Side-chain replacements in a minibinder against a DUF4265 domain

This site on a DUF4265 domain-containing protein from Bacteroidota poses a mixed chemical problem. A binder has to cover exposed nonpolar side chains while also accommodating the backbone groups of a strand edge and the glutamates of a neighboring helix. Nothing here is measured in a lab; every structure and every effect is a computed prediction.

The target sequence is: MAHTFYSYLAFITPGSDASLITLKNNLETFYEKSEIENKPEIVLNDQQIDIVFDDEYQFYIAFSQEEYVNEEALELAQENELDWNENVIDKAKLETCHKRFEIWGDDDFDMDYFNDSLFIIEQIEKFNDVIIFAVQ

The starting binder, two helices and a connecting loop in 63 residues, is: LSEEKEKKLKILDEANDKLRKFHESVHAEMVKIAASYGQFKPIRLIIRRISDFIREKKKEVLQ

In silico complex, binder last:
């Protein structure tokens, strides 16, 4: 199945404190402290967080540490060729990643949940040593 | 809804559709060149500002 809306990979280095349970707690705290009216229910089952809004719109965050995670991190390190204003990816750290989050959402042609997609990524960015890429 | 309000909402919906297509193009380009989120974050923040503007204007029309 193609993940065409809000699709990202967040690669986790060995020294990072990133985990689904911590991410769930951080997302819950973010929405509870926010002035946002449409607050989602955040559910952790097995190796996946579901973020469920009132109209049943969902984001999904799946954790993996399968062998393909590092293989794909190595591919992205090679394919990233451009240096944009010294926002340089630490390729050495990317190559050490064996864990990741995969993030995506339901179709959102009206962009009603675009801001929420950024909120999710911003919470993931707060973990140390996480490297995030757009995917399709 | 008045006829004027309906016209304003249609204009805002069309602007939002164009913004979505732009966002999809930015996302696709990031994928193509294997850019990190951090490398393209400023343009996503601009898209957020435009999305916020459209949403606020829709609220004003519906008041």
């Amino acid at each position: 199945m193609a993940h065409t809306f809000y699709s990202y990979l967040a690669f986790i280095t060995p020294g990072s404190d990133a985990s689904l349970i911590t991410l769930k707690n951080n997302l819950e705290t973010f929405y509870e402290k926010s002035e946002i009216e449409n607050k989602p229910e955040i559910v952790l089952n097995d190796q996946q967080i579901d973020i469920v809004f009132d109209d049943e719109y969902q984001f999904y965050i799946a954790f993996s540490q399968e062998e393909y995670v590092n293989e794909e991190a190595l591919e992205l390190a090679q394919e990233n060729e451009l240096d944009w204003n010294e926002n340089v990816i630490d390729k050495a750290k990317l190559e050490t990643c064996h864990k990741r989050f995969e993030i995506w959402g339901d179709d959102d042609f009206d962009m009603d949940y675009f801001n929420d997609s950024l909120f999710i990524i911003e919470q993931i960015e707060k973990f140390n040593d996480v490297i995030i890429f757009a995917v399709q | 809804l008045s006829e004027e309000k309906e016209k304003k909402l249609k204009i805002l919906d069309e602007a939002n559709d164009k913004l979505r297509k732009f966002h999809e193009s930015v996302h696709a380009e990031m994928v193509k060149i294997a850019a990190s989120y951090g490398q393209f974050k400023p343009i996503r923040l601009i898209i957020r500002r435009i999305s916020d503007f459209i949403r606020e204007k829709k609220k004003e029309v519906l008041q």

Each mutant is made from, and compared with, the best design so far, called the parent.

If glutamate 24 to arginine and aspartate 52 to leucine are applied together, predicted binding falls sharply. In the parent, Glu24 on the first helix only grazes target Phe5, and Asp52 on the second hydrogen-bonds to target Asn115. The mutant cannot be placed reliably, and neither replacement can be blamed alone.

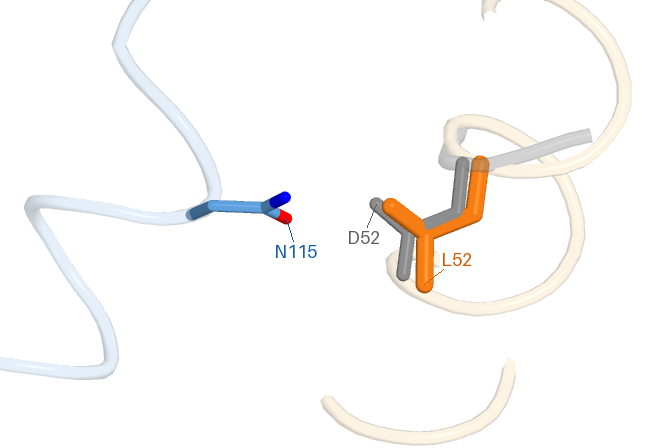
Aspartate 52 to leucine, overlaid on the parent's pose, with the old side chain gray, the new one orange and target Asn115 blue. Dashes in these pictures mark polar contacts in a single prediction; the text follows the consensus of the predictions, so the two can differ.

Consider arginine 48 to glycine. It helps predicted binding, and this mutant becomes the parent. The arginine, on the second helix, lies against target Leu118 and Phe119 and pairs with Glu122. Glycine trades these contacts for a backbone hydrogen bond to target Asn115, so removing the long side chain may let the helix seat better.

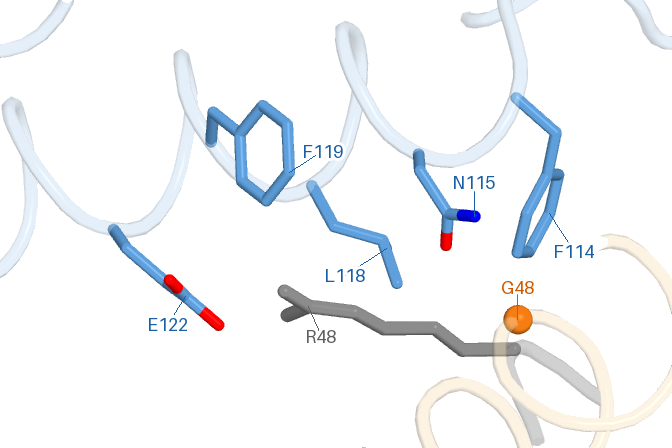
Arginine 48 to glycine, with target Asn115, Leu118, Phe119 and Glu122.

Modelled binding by the glutamate 24 to tyrosine mutant trails the parent's by a wide margin. No dependable pose emerges, and the glutamate's faint contact with target Phe5 does not explain why. Position 24 could account for the earlier double mutant's loss too.

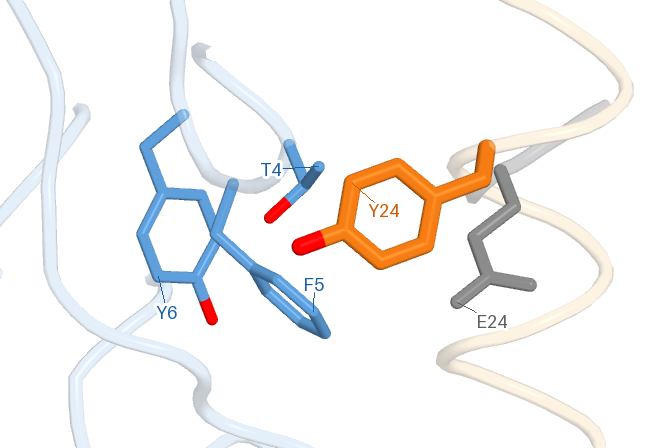
Glutamate 24 to tyrosine, overlaid on the parent's pose near target Thr4, Phe5 and Tyr6.

For isoleucine 47 to leucine with aspartate 52 to histidine, the computed consequence is that binding roughly holds. Leucine covers target Phe114 as isoleucine does. Histidine loses the hydrogen bond to target Asn115, while binder Arg55 gains contact with target Asp112. The parent stays.

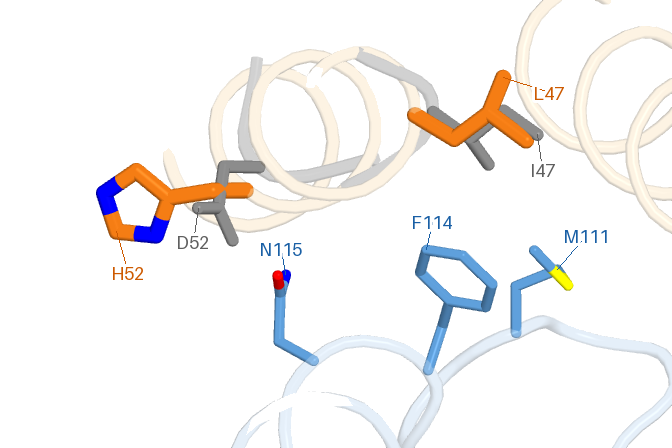
Isoleucine 47 to leucine and aspartate 52 to histidine, with target Met111, Phe114 and Asn115.

Judged against the parent, arginine 20 to tyrosine confers little change in predicted binding and is not kept. Both side chains reach from the first helix to target Phe109 and Met111. The ring gives up a hydrogen bond to the Phe109 backbone but adds contact with target Phe5, plausibly an even trade.

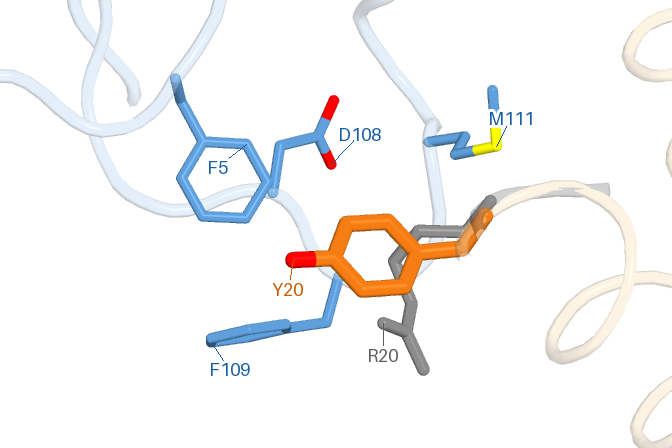
Arginine 20 to tyrosine, with target Phe5, Phe109 and Met111.

Alanine 34 to serine is expected to leave the binder holding about as tightly, and is not kept. This loop position retains its backbone hydrogen bond to target Asn80, though it no longer packs there. The new hydroxyl bonds to target Glu79, perhaps just repaying the cost of leaving water.

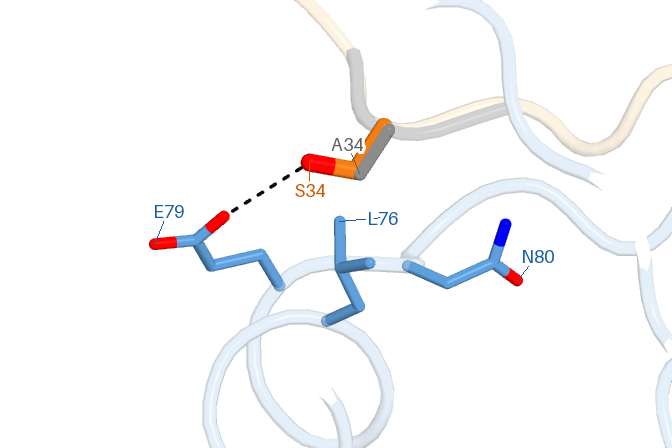
Alanine 34 to serine, with target Leu76, Glu79 and Asn80.

If aspartate 52 to glutamine is applied, predicted binding stays about flat, and the parent stands. Glutamine, like histidine, merely brushes target Asn115, which suggests that the aspartate's hydrogen bond and charge are both dispensable.

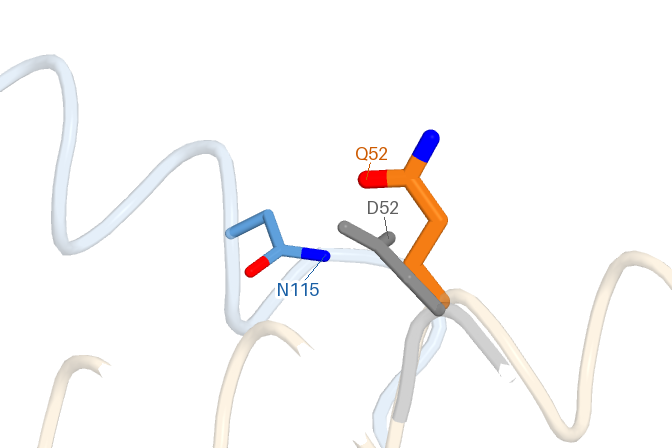
Aspartate 52 to glutamine, with target Asn115.

Take histidine 23 to tyrosine together with alanine 34 to asparagine. The pair hurts modelled binding. Tyr23, on the first helix, keeps target Met111 and Phe114 and adds Tyr6. Asn34 reaches target Leu76 and bonds to Glu79 but loses Asn80, and binder Gln39 stops packing against target Trp84 and Asn87. A disturbed loop is plausible, though neither replacement is isolated.

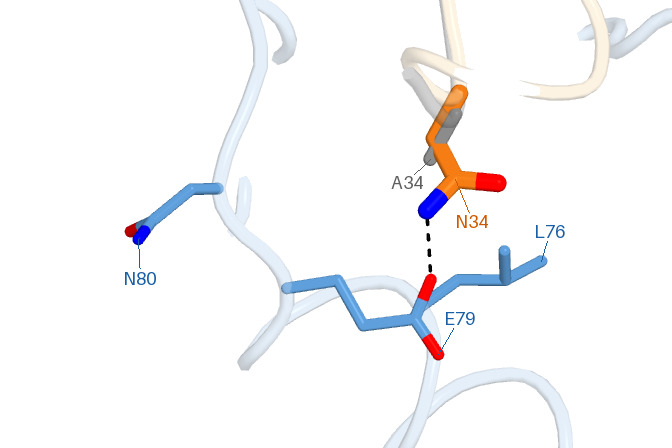
Alanine 34 to asparagine, with target Leu76, Glu79 and Asn80.

Predicted binding by the mutant combining arginine 20 to tyrosine and glycine 38 to asparagine resembles the parent's, so neither is carried forward. Tyr20 again exchanges a hydrogen bond for contact with target Phe5. Asn38, early in the second helix, keeps the backbone bond to target Asn87 and adds packing there without evident benefit.

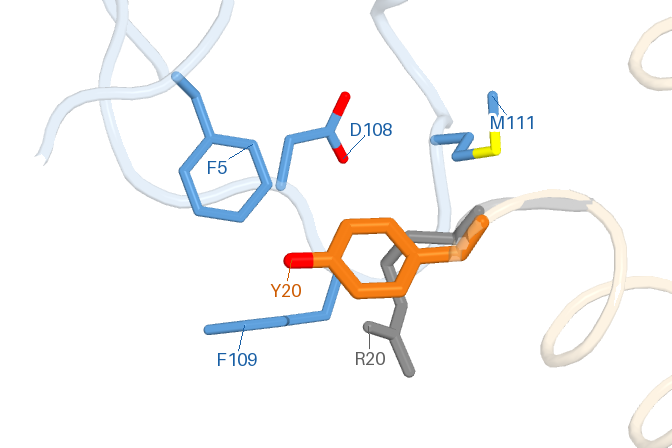
Arginine 20 to tyrosine, with target Phe5, Asp108, Phe109 and Met111.

For tyrosine 37 to serine with arginine 55 to lysine, the computed consequence is that binding improves, and both enter the parent. At the start of the second helix, serine gives up the ring's packing against target Tyr8, Leu118 and Ile121, keeps the backbone pairing with Ile132 and hydrogen-bonds to Glu125. Farther along, Lys55 rests on target Asp112 and bonds to its backbone, where arginine hardly makes contact. Either new polar contact could be responsible.

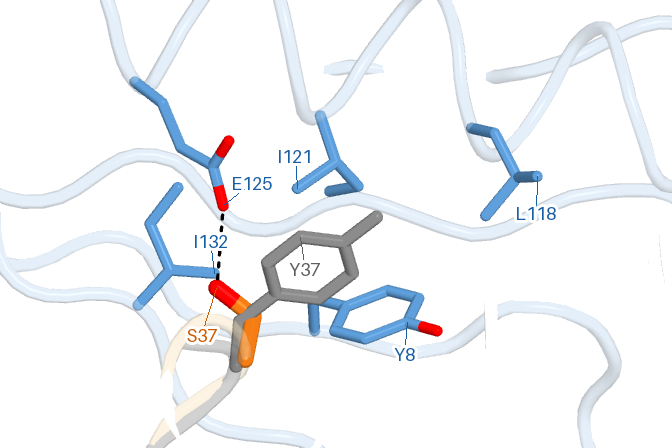
Tyrosine 37 to serine, with target Tyr8, Leu118, Ile121, Glu125 and Ile132.

Judged against this parent, histidine 27 to leucine confers greatly diminished predicted binding. The histidine, on the first helix, hydrogen-bonds to the backbones of target Ser7 and Val135 while lying against Tyr8 and Ala134. Leucine contacts only target Gln136. Its side chain can neither donate nor accept a hydrogen bond, which probably leaves those backbone groups unsatisfied.

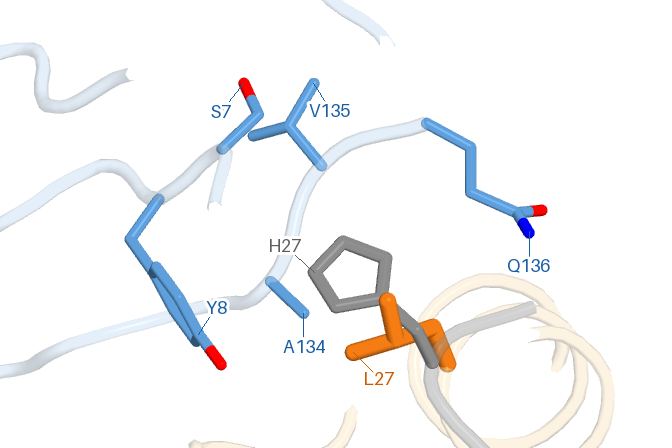
Histidine 27 to leucine, with target Ser7, Tyr8, Ala134, Val135 and Gln136.

Phenylalanine 40 to arginine is expected to leave the binder holding far less tightly. The phenylalanine, on the second helix, sits against target Trp84, and the mutant has no trustworthy pose. A flexible, charged side chain seems a poor substitute in this aromatic pairing.

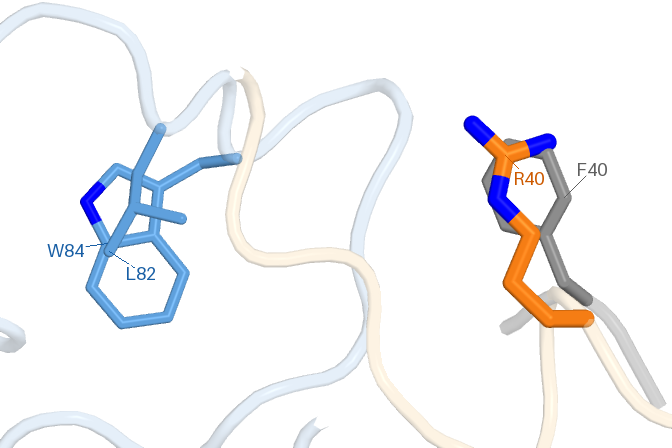
Phenylalanine 40 to arginine, overlaid on the parent's pose near target Leu82 and Trp84.

If histidine 27 to alanine is applied, modelled binding drops steeply. The complex is too uncertain to interpret, but a methyl group cannot reproduce the bonds to target Ser7 and Val135. With both a large and a small nonpolar substitute losing, the polar ring itself appears to matter.

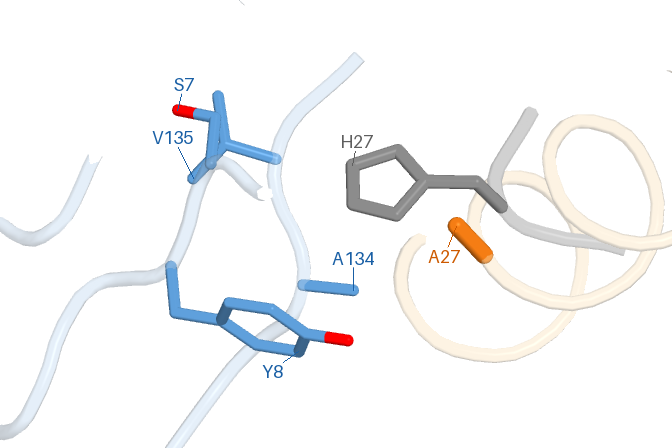
Histidine 27 to alanine, overlaid on the parent's pose near target Ser7, Tyr8, Ala134 and Val135.

Consider alanine 34 to glycine. It hurts predicted binding. Packing against target Glu79 and Asn80 goes, along with the backbone bond to Asn80, and binder Gln39 lets go of target Trp84 and Asn87. Since serine is tolerated, the loop may need a small side chain to hold its shape.

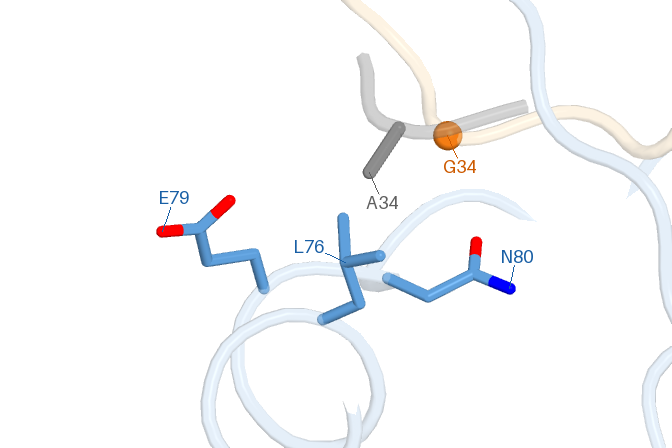
Alanine 34 to glycine, with target Leu76, Glu79 and Asn80.

Computed binding by the mutant combining alanine 35 to leucine and phenylalanine 40 to methionine falls far behind the parent's. In the loop, Leu35 gains packing against target Tyr8 and Ile132 and a backbone bond to the latter, while Met40 still meets target Trp84. Binder Ser37, however, loses its bond to target Glu125. A shifted loop or the missing aromatic ring could be the cause.

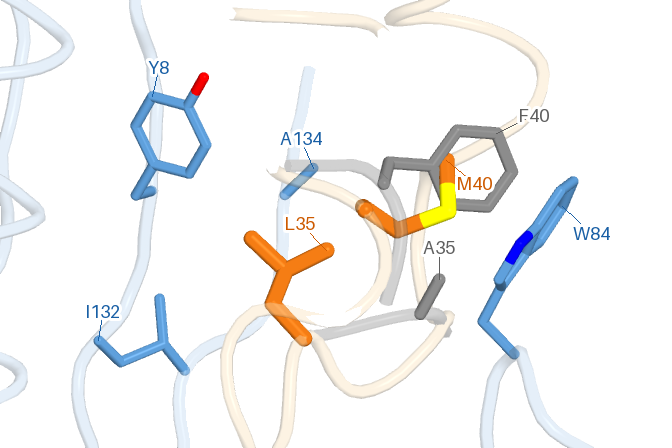
Alanine 35 to leucine and phenylalanine 40 to methionine, with the parent overlaid on the mutant's pose near target Tyr8, Trp84, Ile132 and Ala134.

For aspartate 52 to proline, the predicted consequence is that binding worsens greatly, with no reliable pose. Glutamine and histidine give up the bond to target Asn115 at little apparent cost, so the likelier cause is proline disrupting the second helix.

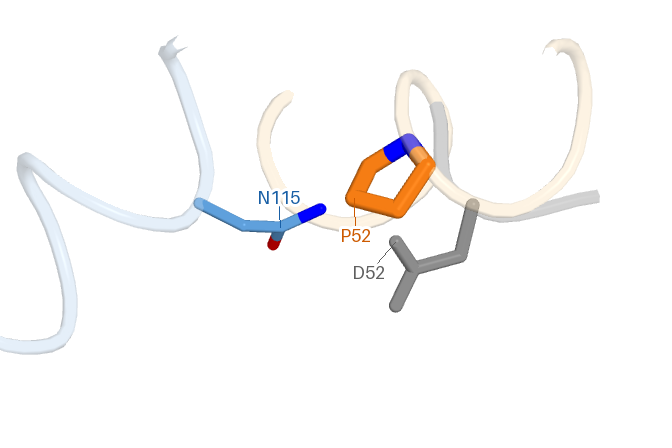
Aspartate 52 to proline, overlaid on the parent's pose near target Asn115.

Judged against the parent, valine 31 to tyrosine confers much weaker modelled binding. Both residues reach from the first helix to target Ala134, Val135 and Gln136, so the contacts do not explain the loss. The ring may be too bulky for close approach.

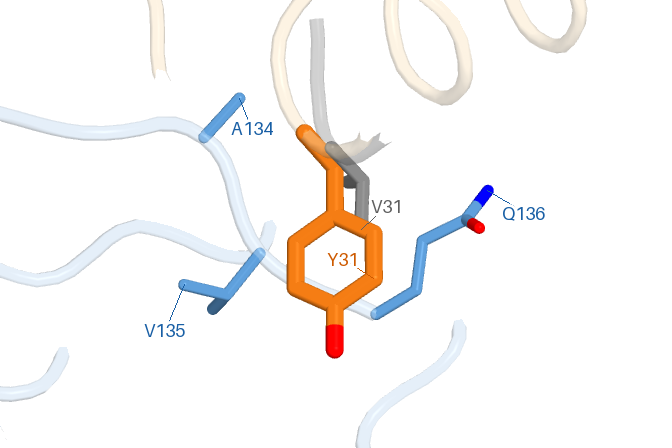
Valine 31 to tyrosine, with target Ala134, Val135 and Gln136.

Serine 36 to threonine is expected to leave the binder holding more tightly, and is kept. This loop residue shifts its contact from target Ile89 to Phe133, whose ring may suit the added methyl group. Binder Lys41 also gains a salt bridge to target Glu122, while binder Gln39 loses touch with target Asn87 and Ile89.

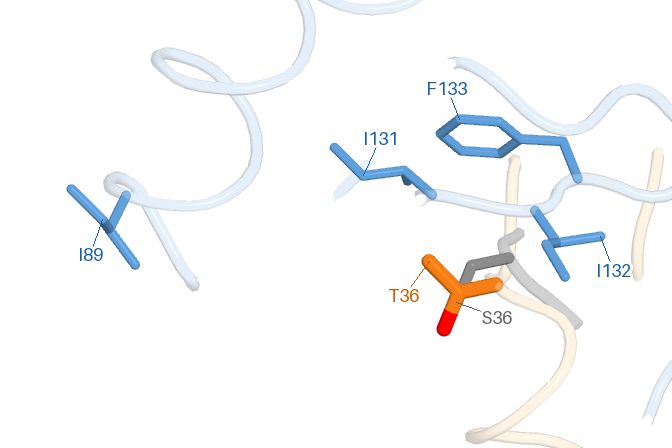
Serine 36 to threonine, with target Ile89, Ile131, Ile132 and Phe133.

The best design carries Thr36, Ser37, Gly48 and Lys55. Its predicted binding is far better than the starting binder's, and its interface is modelled with confidence. Its sequence is: LSEEKEKKLKILDEANDKLRKFHESVHAEMVKIAATSGQFKPIRLIIGRISDFIKEKKKEVLQ

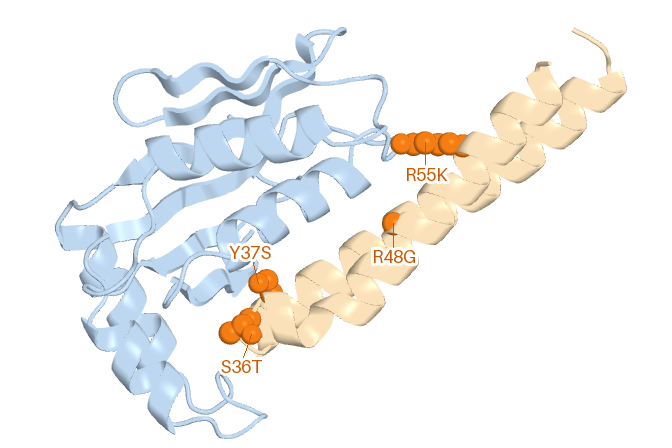
The final complex, target pale blue and binder pale orange, with the side chains that differ from the start as orange spheres.

On the binder's first helix, the predictions favor histidine at 27 to bond with the target's Ser7 and Val135 backbones, a compact valine at 31, and coverage of target Met111 by Leu19, Arg20 and His23. They also favor keeping Glu24, for unclear reasons. In and beside the loop they prefer small side chains: alanine or serine at 34, threonine at 36 against target Phe133, and serine at 37, tested only together with lysine at 55. On the second helix they favor phenylalanine at 40 against target Trp84, an aliphatic residue at 47 over target Phe114, and glycine over arginine at 48. Positions 20 and 52 allow some variation. The predictions argue against nonpolar residues at 27, a bulky ring at 24 or 31, glycine at 34, arginine at 40 and proline at 52.